Client: The site on our target, gamma-glutamyl-gamma-aminobutyrate hydrolase PuuD, mixes greasy side chains with charged ones. How can a minibinder cover the former without stranding the latter away from water?

Consultant: We can examine that through mutations, comparing each round with the incumbent, the best design so far. Every structure here is modelled, and every effect on binding comes from a computed interface score rather than an experiment.

Client: The target sequence is: MENIMNNPVIGVVMCRNRLKGHATQTLQEKYLNAIIHAGGLPIALPHALAEPSLLEQLLPKLDGIYLPGSPSNVQPHLYGENGDEPDADPGRDLLSMAIINAALERRIPIFAICRGLQELVVATGGSLHRKLCEQPELLEHREDPELPVEQQYAPSHEVQVEEGGLLSALLPECSNFWVNSLHGQGAKVVSPRLRVEARSPDGLVEAVSVINHPFALGVQWHPEWNSSEYALSRILFEGFITACQHHIAEKQRL

The starting binder, with 85 residues, is: MKTVELLVYNEKTKEEKTITAFLNPRSSSDEEKGRLFAFEDGRPARALPNKNAPSPELKEKYDYVIIIVNDEGEKEKIYLKIISE

In silico complex, binder last:
């Protein structure tokens, strides 16, 4: 009989939408299912929790932070650029920036996907390419919207795993693998607070982790897509949940 | 996750010792995929089956191997056996 601790409580940052004319916050089911399948307990976080006194009360109750992908983009002023972002989600930006930095201070594990990787890059002092397609040396990283959804999420390009990081520890003796690619923005300047974990063949950063932290990992591809069907995706989510379970044990020791 | 005791052997330093680690019981029981541990610092690592040990003695004594990066940035192989679950 195995001794199993409670499933870690994972705070999931939501996306703003409209439903029948009403402002709403939503999460796509694939992100929630991936956490549940890996043994996490996902709890949705409203954007209003960015308020400092609320966030301070919330964080001791969480065992991990999960930043899902989104069709919205980070506002450029957050990484020192001018211009409006037509697909902004200011409430998500506010919560993501606050919760990333607070979680890093408290050594709370973070797993960040697509837009979530970009939020991790910005929160640590980096910047983004707003339009990857305008960079002449880069491959096409966007999906073809004319294809059926399953084909849009098919493996698109390889990534090369950097040695000595979180990915190499989770994937020993695996130096590269194929990933899907559905993004128009990507990391431009990566802060010295981050380790580059993986790159695409054109040199674009596809994964980062936070240096001197047990587990704060961002990936640019979508491991939540049919996560139970891909060994790579299961390993990433299980690694995240394992780090969250360790955080539970650390809190009990203190 | 459950606390386990591991017998570990560092190939570079030749040191053998017992440590405490946390085993993710949901990690694959398929020997080809290995086992998922978190160590004292909280960093997860996947331990692969010990199929390619450099000696018969190491292969027989230890069930798994992990690759870590030491403080100098160098890779080290750590062989391990679960001695209590």
């Amino acid at each position: 009989m195995e001794n199993i601790m409670n499933n870690p409580v994972i705070g999931v940052v939501m996306c703003r939408n409209r439903l029948k004319g009403h402002a709403t916050q939503t999460l796509q089911e694939k992100y929630l299912n991936a956490i549940i399948h890996a043994g996490g307990l996902p709890i949705a976080l409203p954007h209003a929790l960015a308020e400092p006194s609320l966030l301070e009360q919330l964080l001791p109750k969480l065992d991990g932070i999960y930043l899902p992908g989104s069709p919205s983009n980070v506002q450029p002023h957050l990484y020192g650029e001018n211009g409006d972002e037509p697909d902004a989600d200011p409430g998500r930006d506010l919560l993501s920036m606050a919760i990333i930095n607070a979680a890093l201070e408290r050594r709370i594990p973070i797993f960040a996907i697509c837009r979530g990787l970009q939020e991790l890059v910005v929160a640590t002092g980096g910047s983004l390419h707003r339009k990857l397609c305008e960079q002449p040396e880069l491959l096409e990283h966007r999906e073809d919207p004319e294809l059926p959804v399953e084909q849009q999420y098919a493996p698109s390009h390889e990534v090369q795993v950097e040695e000595g990081g979180l990915l190499s520890a989770l994937l020993p003796e695996c130096s590269n693998f194929w990933v899907n690619s559905l993004h128009g923005q990507g990391a431009k300047v990566v802060s010295p607070r981050l380790r580059v974990e993986a790159r695409s063949p054109d040199g674009l950063v596809e994964a980062v982790s936070v240096i001197n932290h047990p587990f704060a990992l961002g990936v640019q591809w979508h491991p939540e897509w049919n996560s139970s069907e891909y060994a790579l995706s299961r390993i990433l989510f299980e690694g995240f949940i394992t780090a969250c379970q360790h955080h539970i044990a650390e809190k009990q020791r203190l | 996750m459950k606390t386990v005791e591991l017998l570990v052997y560092n190939e570079k330093t030749k040191e053998e010792k017992t440590i405490t680690a946390f085993l993710n019981p949901r990690s694959s029981s398929d020997e080809e995929k290995g086992r998922l541990f978190a160590f004292e610092d909280g960093r997860p690592a996947r331990a692969l089956p010990n199929k390619n040990a450099p000696s018969p003695e190491l292969k027989e004594k230890y069930d798994y191997v992990i690759i870590i990066v030491n403080d100098e940035g160098e890779k080290e192989k750590i062989y391990l056996k679960i001695i209590s679950e």

Round 1 is R26N+K33Y+L48I. Binder R26 rests on target G39, K33 sits near the target's likewise positive R234, and L48 lies against target P172 and E173. What happens?

Consultant: The variant outperforms the start in silico and becomes the incumbent. Y33 packs on target A231 and I235, I48 keeps the old partners, and N26 grazes target E238. Trading charge repulsion for hydrophobic contact plausibly helps, though no mutation is isolated.

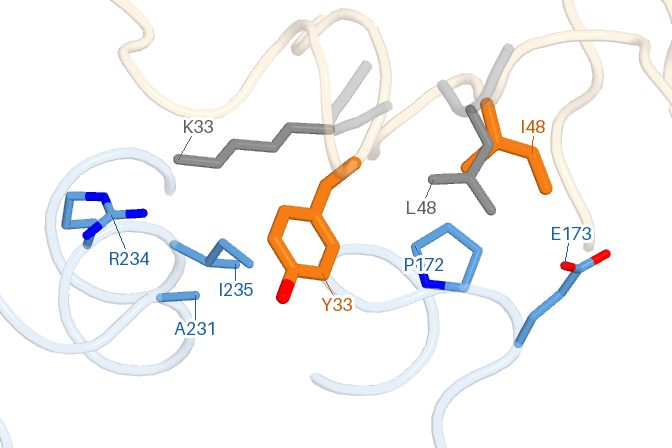
L48I and K33Y near target P172, E173, A231, R234 and I235, with old side chains gray, new ones orange and target residues blue. Here and below, any dashes link polar atoms that lie close in one sampled model; only those that persist from model to model count as bonds in the text.

Client: Round 2 is E40D+I48V. Loop residue E40 makes a backbone hydrogen bond with target H246, and I48 contacts target P172 and E173.

Consultant: It ties by the score, so the incumbent stays. D40 only brushes H246, while V48 keeps both partners. A smaller branched side chain seems sufficient at 48.

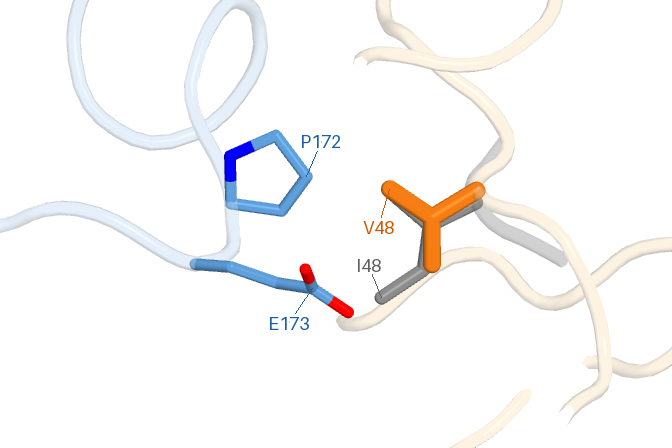
I48V beside target P172 and E173.

Client: Round 3 is M1L+I48R. The binder's M1 touches target M5, T242, Q245 and H246; I48 still covers target P172 and E173.

Consultant: Together they are expected to hurt. R48 forms a salt bridge with E173, but L1 loses M5 and binder Y33 loses target A231. An exposed salt bridge may not repay the lost packing.

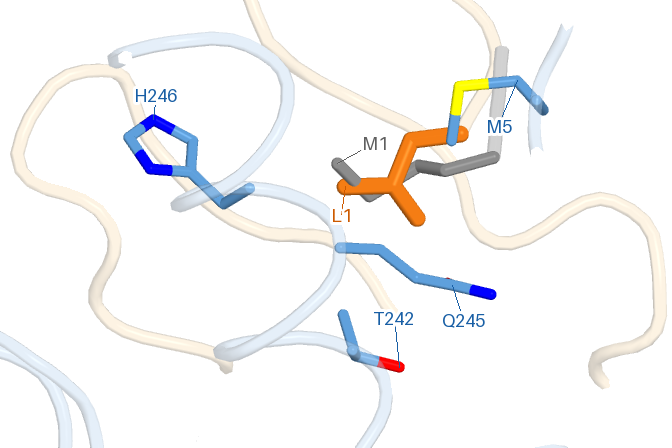
M1L among target M5, T242, Q245 and H246.

Client: What about round 4, A38E+F39L+V69R? Binder A38 packs on target H246, F39 hydrogen-bonds to it through the backbone, and V69 rests on target G164.

Consultant: This is predicted to destabilize the complex severely, and no reliable pose emerges. Larger, charged side chains may not fit at 38 or 69, but the blame cannot be apportioned.

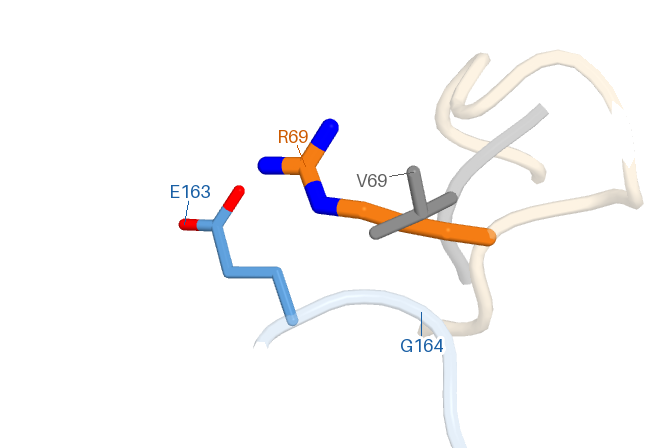
V69R near target E163 and G164.

Client: Round 5 is S28L+G42R+A45E. Helical S28 hydrogen-bonds to target E238 by backbone and side chain. G42 skims target P214, A243 and H246, and A45 contacts target A169.

Consultant: The trio is inferior by the score. L28 packs on target R234 and I235 instead, R42 finds no steady partner, and E45 scarcely reaches A169. Losing a hydroxyl suited to E238's carboxylate may contribute.

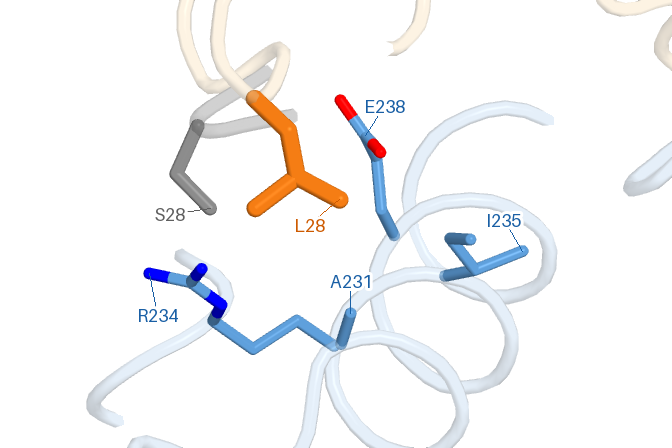
S28L near target R234, I235 and E238.

Client: Round 6 is E32Y alone, at a helix position that just brushes target R234.

Consultant: It underperforms in silico. Y32 makes no lasting contact, and binder P44 loses target L166. Perhaps glutamate offers R234 a longer-range attraction that tyrosine cannot.

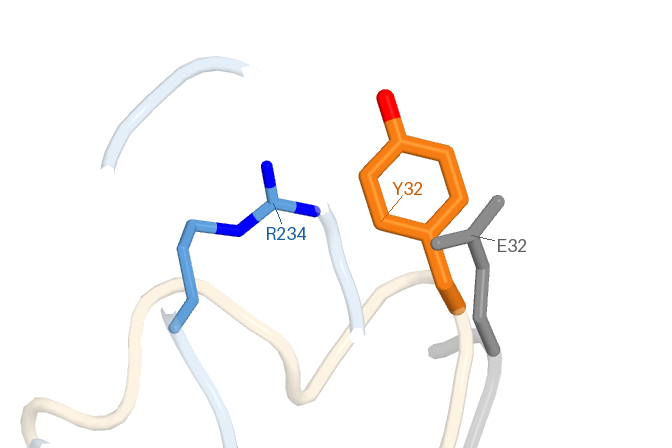
E32Y beside target R234.

Client: Round 7 is F22K+R43Y. On the binder's strands, F22 lies against target H246 and R43 hydrogen-bonds to the backbone of target G165.

Consultant: Expect this pair to hurt. Y43 packs on target H213 and P214 and bonds to H213's backbone. However, K22 hardly touches H246, and binder F39 and E40 lose their backbone bonds to it. Loosening around that histidine is a likely cost.

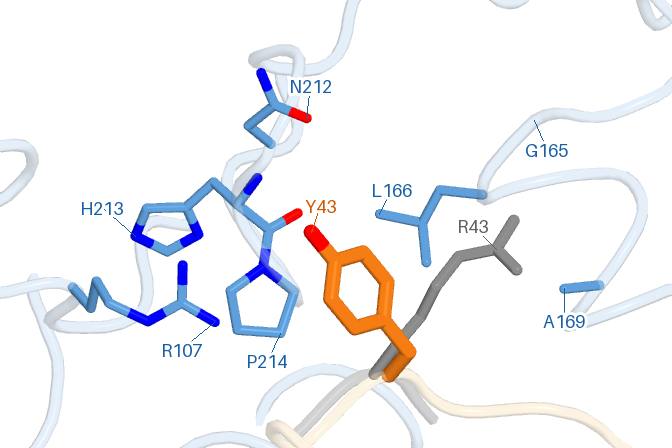
R43Y near target G165, H213 and P214.

Client: Round 8 is R43F+R46F. R43 has its bond to target G165. Binder R46 pairs backbones with target A169, packs on target L170 and P172, and forms a salt bridge with target E238.

Consultant: By the score it is far inferior, with no trustworthy pose. Phenylalanine cannot reproduce arginine's combination of flexible hydrocarbon stem and charged tip. I suspect position 46, although both changed together.

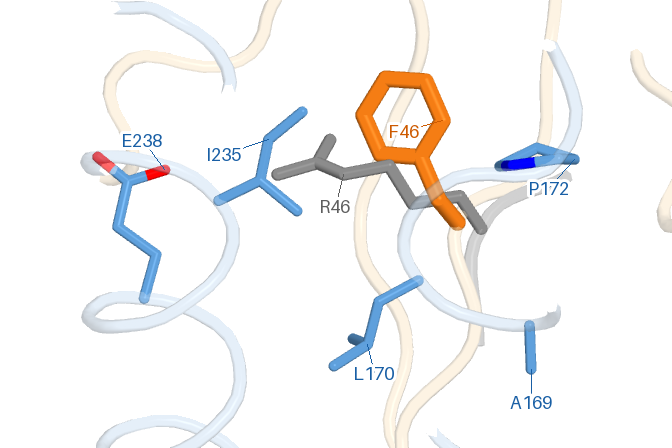
R46F near target A169, L170, P172 and E238.

Client: Round 9 is R43W alone, again replacing the arginine bonded to target G165.

Consultant: It performs about equally in silico, leaving the incumbent in place. W43 packs on target G165, L166 and A169, perhaps compensating for the hydrogen bond. Position 43 tolerates an aromatic ring, strengthening my suspicion of R46F.

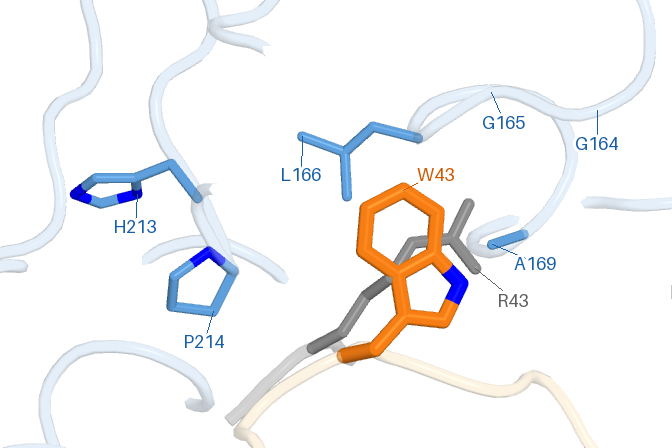
R43W near target G165, L166 and A169.

Client: Round 10 is S28Y+L36F+G42Y. S28 bonds to target E238, strand residue L36 packs on target E238 and T242, and G42 lies at the edge of target P214, A243 and H246.

Consultant: The combination is expected to hurt badly, and the model cannot place the binder with confidence. Three added rings may overcrowd the interface, though any one could be responsible.

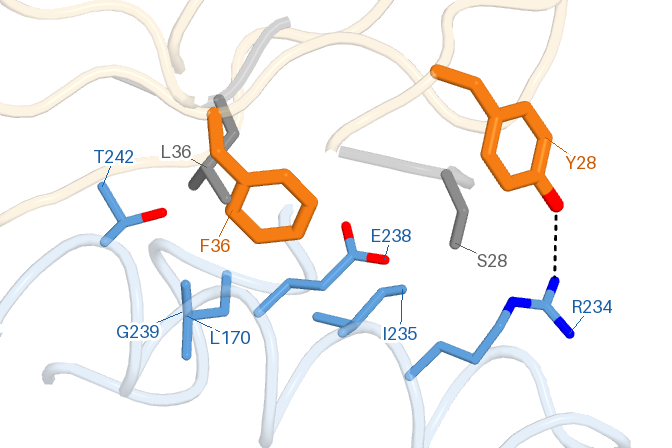
L36F and S28Y near target R234, E238 and T242.

Client: Round 11 is Y33H+F37R. Binder Y33 covers target A231 and I235, while F37 only grazes target T242.

Consultant: It underperforms by a wide margin in silico and yields no dependable pose. Histidine may cover that nonpolar patch poorly, or F37 may support the binder's own fold.

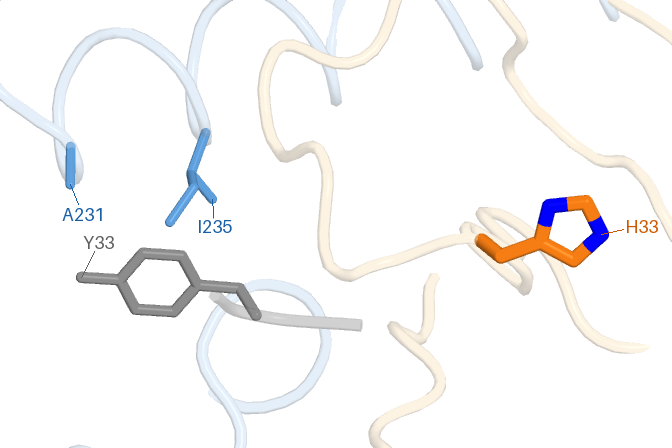
Y33H, laid onto the earlier design's pose, beside target A231 and I235.

Client: Round 12 is N26S+S29A+E40K. N26 brushes target E238, S29 brushes target R234, I235 and E238, and E40's backbone bonds to target H246.

Consultant: No real change is predicted, so nothing carries forward. S26 has no steady contact, A29 stays marginal, and K40 retains the bond. A backbone interaction can survive charge reversal, which probably explains the tolerance at 40.

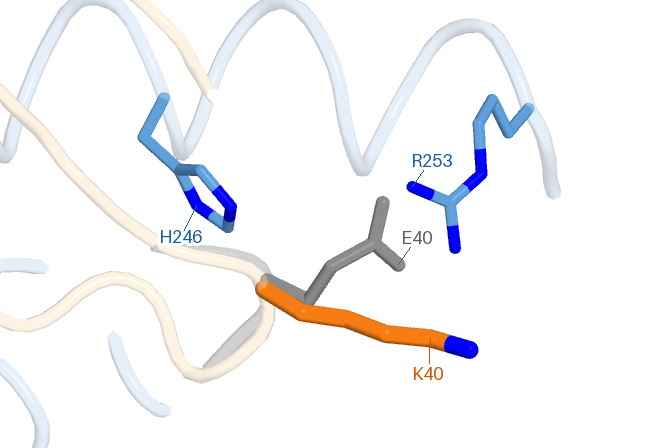
E40K near target H246 and R253.

Client: Round 13 is R43H. What comes of replacing the arginine that bonds to target G165 with histidine?

Consultant: The score rates it level with the incumbent, which stands. H43 leans on target L166. As with tryptophan, the bond to G165 appears replaceable.

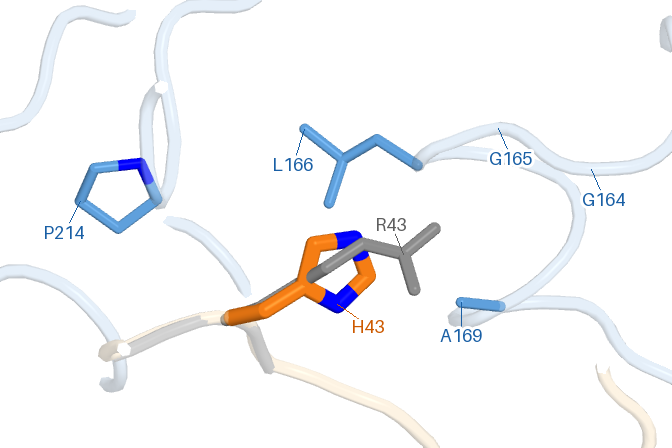
R43H near target G165 and L166.

Client: Round 14 is P44F. This strand proline nestles among target L166, L170, F215, G239, T242 and A243.

Consultant: Phenylalanine is predicted to destabilize the complex. It keeps F215, T242 and A243, but leaves L166, L170 and G239 for target P214 and H246. Binder F39 and E40 lose their backbone bonds to H246. The ring probably fits this hollow poorly and displaces its neighbors.

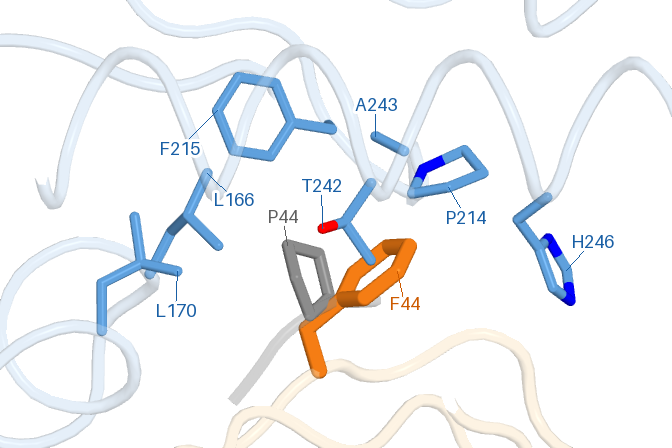
P44F among target L170, P214, F215 and H246.

Client: Round 15 is P44L, replacing the same proline in that largely nonpolar hollow.

Consultant: Leucine is predicted to stabilize the complex greatly, giving a new incumbent. L44 packs on target L170, F215, G239 and T242. Binder L36 now reaches L170, S29 hydrogen-bonds to target E238, and D41's backbone bonds to target R107, although binder E40 and R43 lose their bonds. Leucine likely fills the hollow better than proline while adapting more readily than a rigid aromatic ring.

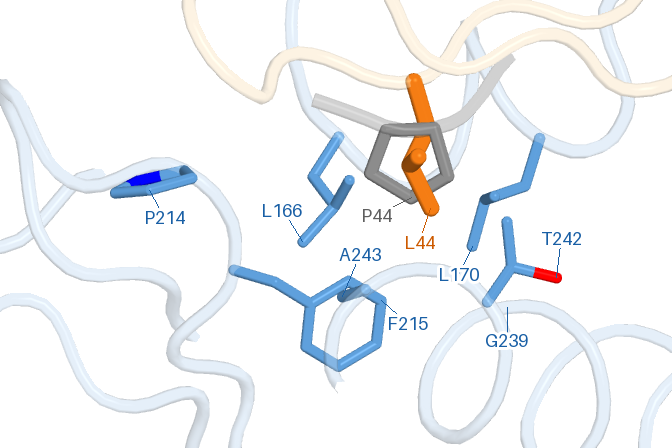
P44L among target L170, F215, G239 and T242.

Client: Round 16 is N24F+S27I. In a binder loop, N24 packs on and hydrogen-bonds to target T242, and S27 bonds to target E238.

Consultant: This one is markedly inferior by the score, with no convincing pose. Neither new side chain can hydrogen-bond, so polar target groups may be left covered but unsatisfied.

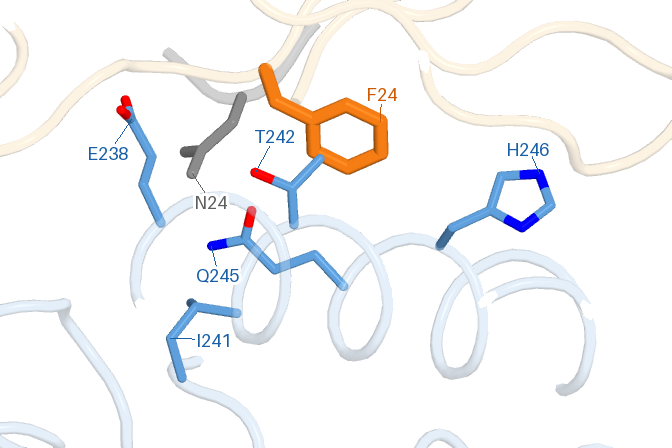
N24F near target E238, T242 and Q245.

Client: Round 17 is S27N+I68T. S27 has that bond to target E238, and strand residue I68 has no steady target contact.

Consultant: The pair outperforms the incumbent in silico and replaces it. N27 packs on E238 and bonds to target T242, while binder N24 gives up its T242 bond and L44 its T242 contact. Asparagine's longer polar reach may help. T68 remains off the interface, but an indirect contribution is possible.

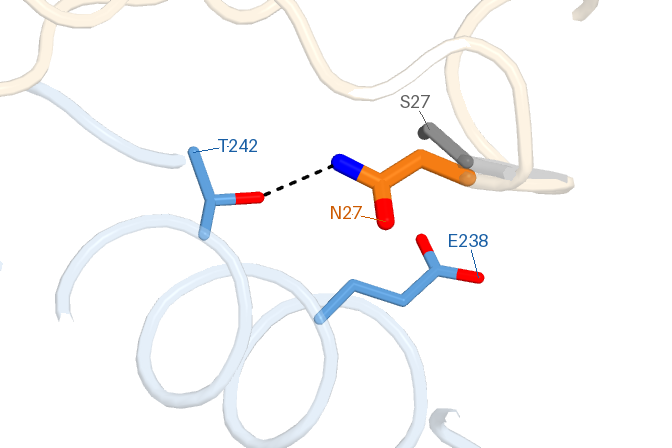
S27N beside target E238 and T242.

Client: Round 18 is S29T+E40D. S29 now bonds to target E238 through backbone and side chain, while E40 only skims target H246 and E250.

Consultant: It is expected neither to help nor to hurt, and the incumbent holds. T29 keeps both bonds, presumably because it retains a hydroxyl, and adds packing on target R234 and I235 without evident benefit. D40 remains peripheral.

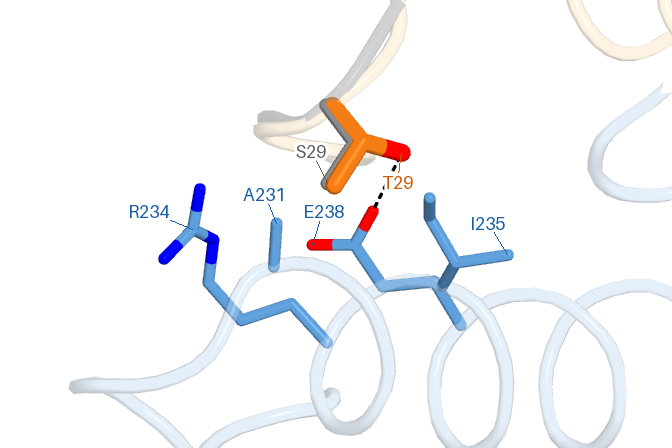
S29T near target R234, I235 and E238.

Client: Which design is best overall?

Consultant: The one from round 17, carrying R26N+S27N+K33Y+P44L+L48I+I68T. It is far superior to the start by the score, and its modelled interface is confident, though real binding is unknown.

Its sequence is: MKTVELLVYNEKTKEEKTITAFLNPNNSSDEEYGRLFAFEDGRLARAIPNKNAPSPELKEKYDYVIITVNDEGEKEKIYLKIISE

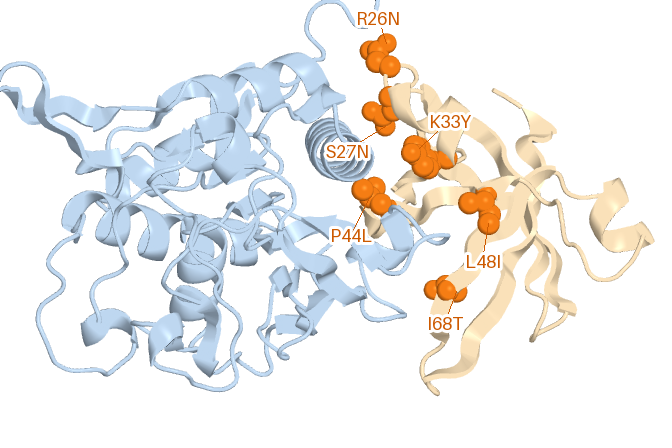
The final complex, with the target pale blue, the binder pale orange and side chains that differ from the start as orange spheres.

Client: So what does this target want from a binder?

Consultant: The predictions favor a fitted hydrophobic center with polar partners around it. The clearest preference is leucine at binder 44, against target L170, F215 and G239, with binder L36 alongside. They also favor tyrosine at 33 over target A231 and I235, and a branched aliphatic residue at 48 against target P172 and E173, though that evidence comes from combined mutations.

On the polar side, the favored design has small hydroxyl-bearing residues at 28 and 29 for target E238, and asparagines at 27 and 24 for target T242 and Q245. Binder R46 pairs backbones with target A169, and K75 forms a salt bridge with target E163. Binder M1, F22, A38 and the backbone of F39 surround target H246. Positions 40 and 43 look permissive.

The predictions argue against phenylalanine at 44 and tyrosine at 32. Less certainly, since these came in groups, they discourage charge at 22, 38 or 69, bulk at 28 or 42, and greasy replacements for the hydrogen-bonding residues at 24, 27 and 46.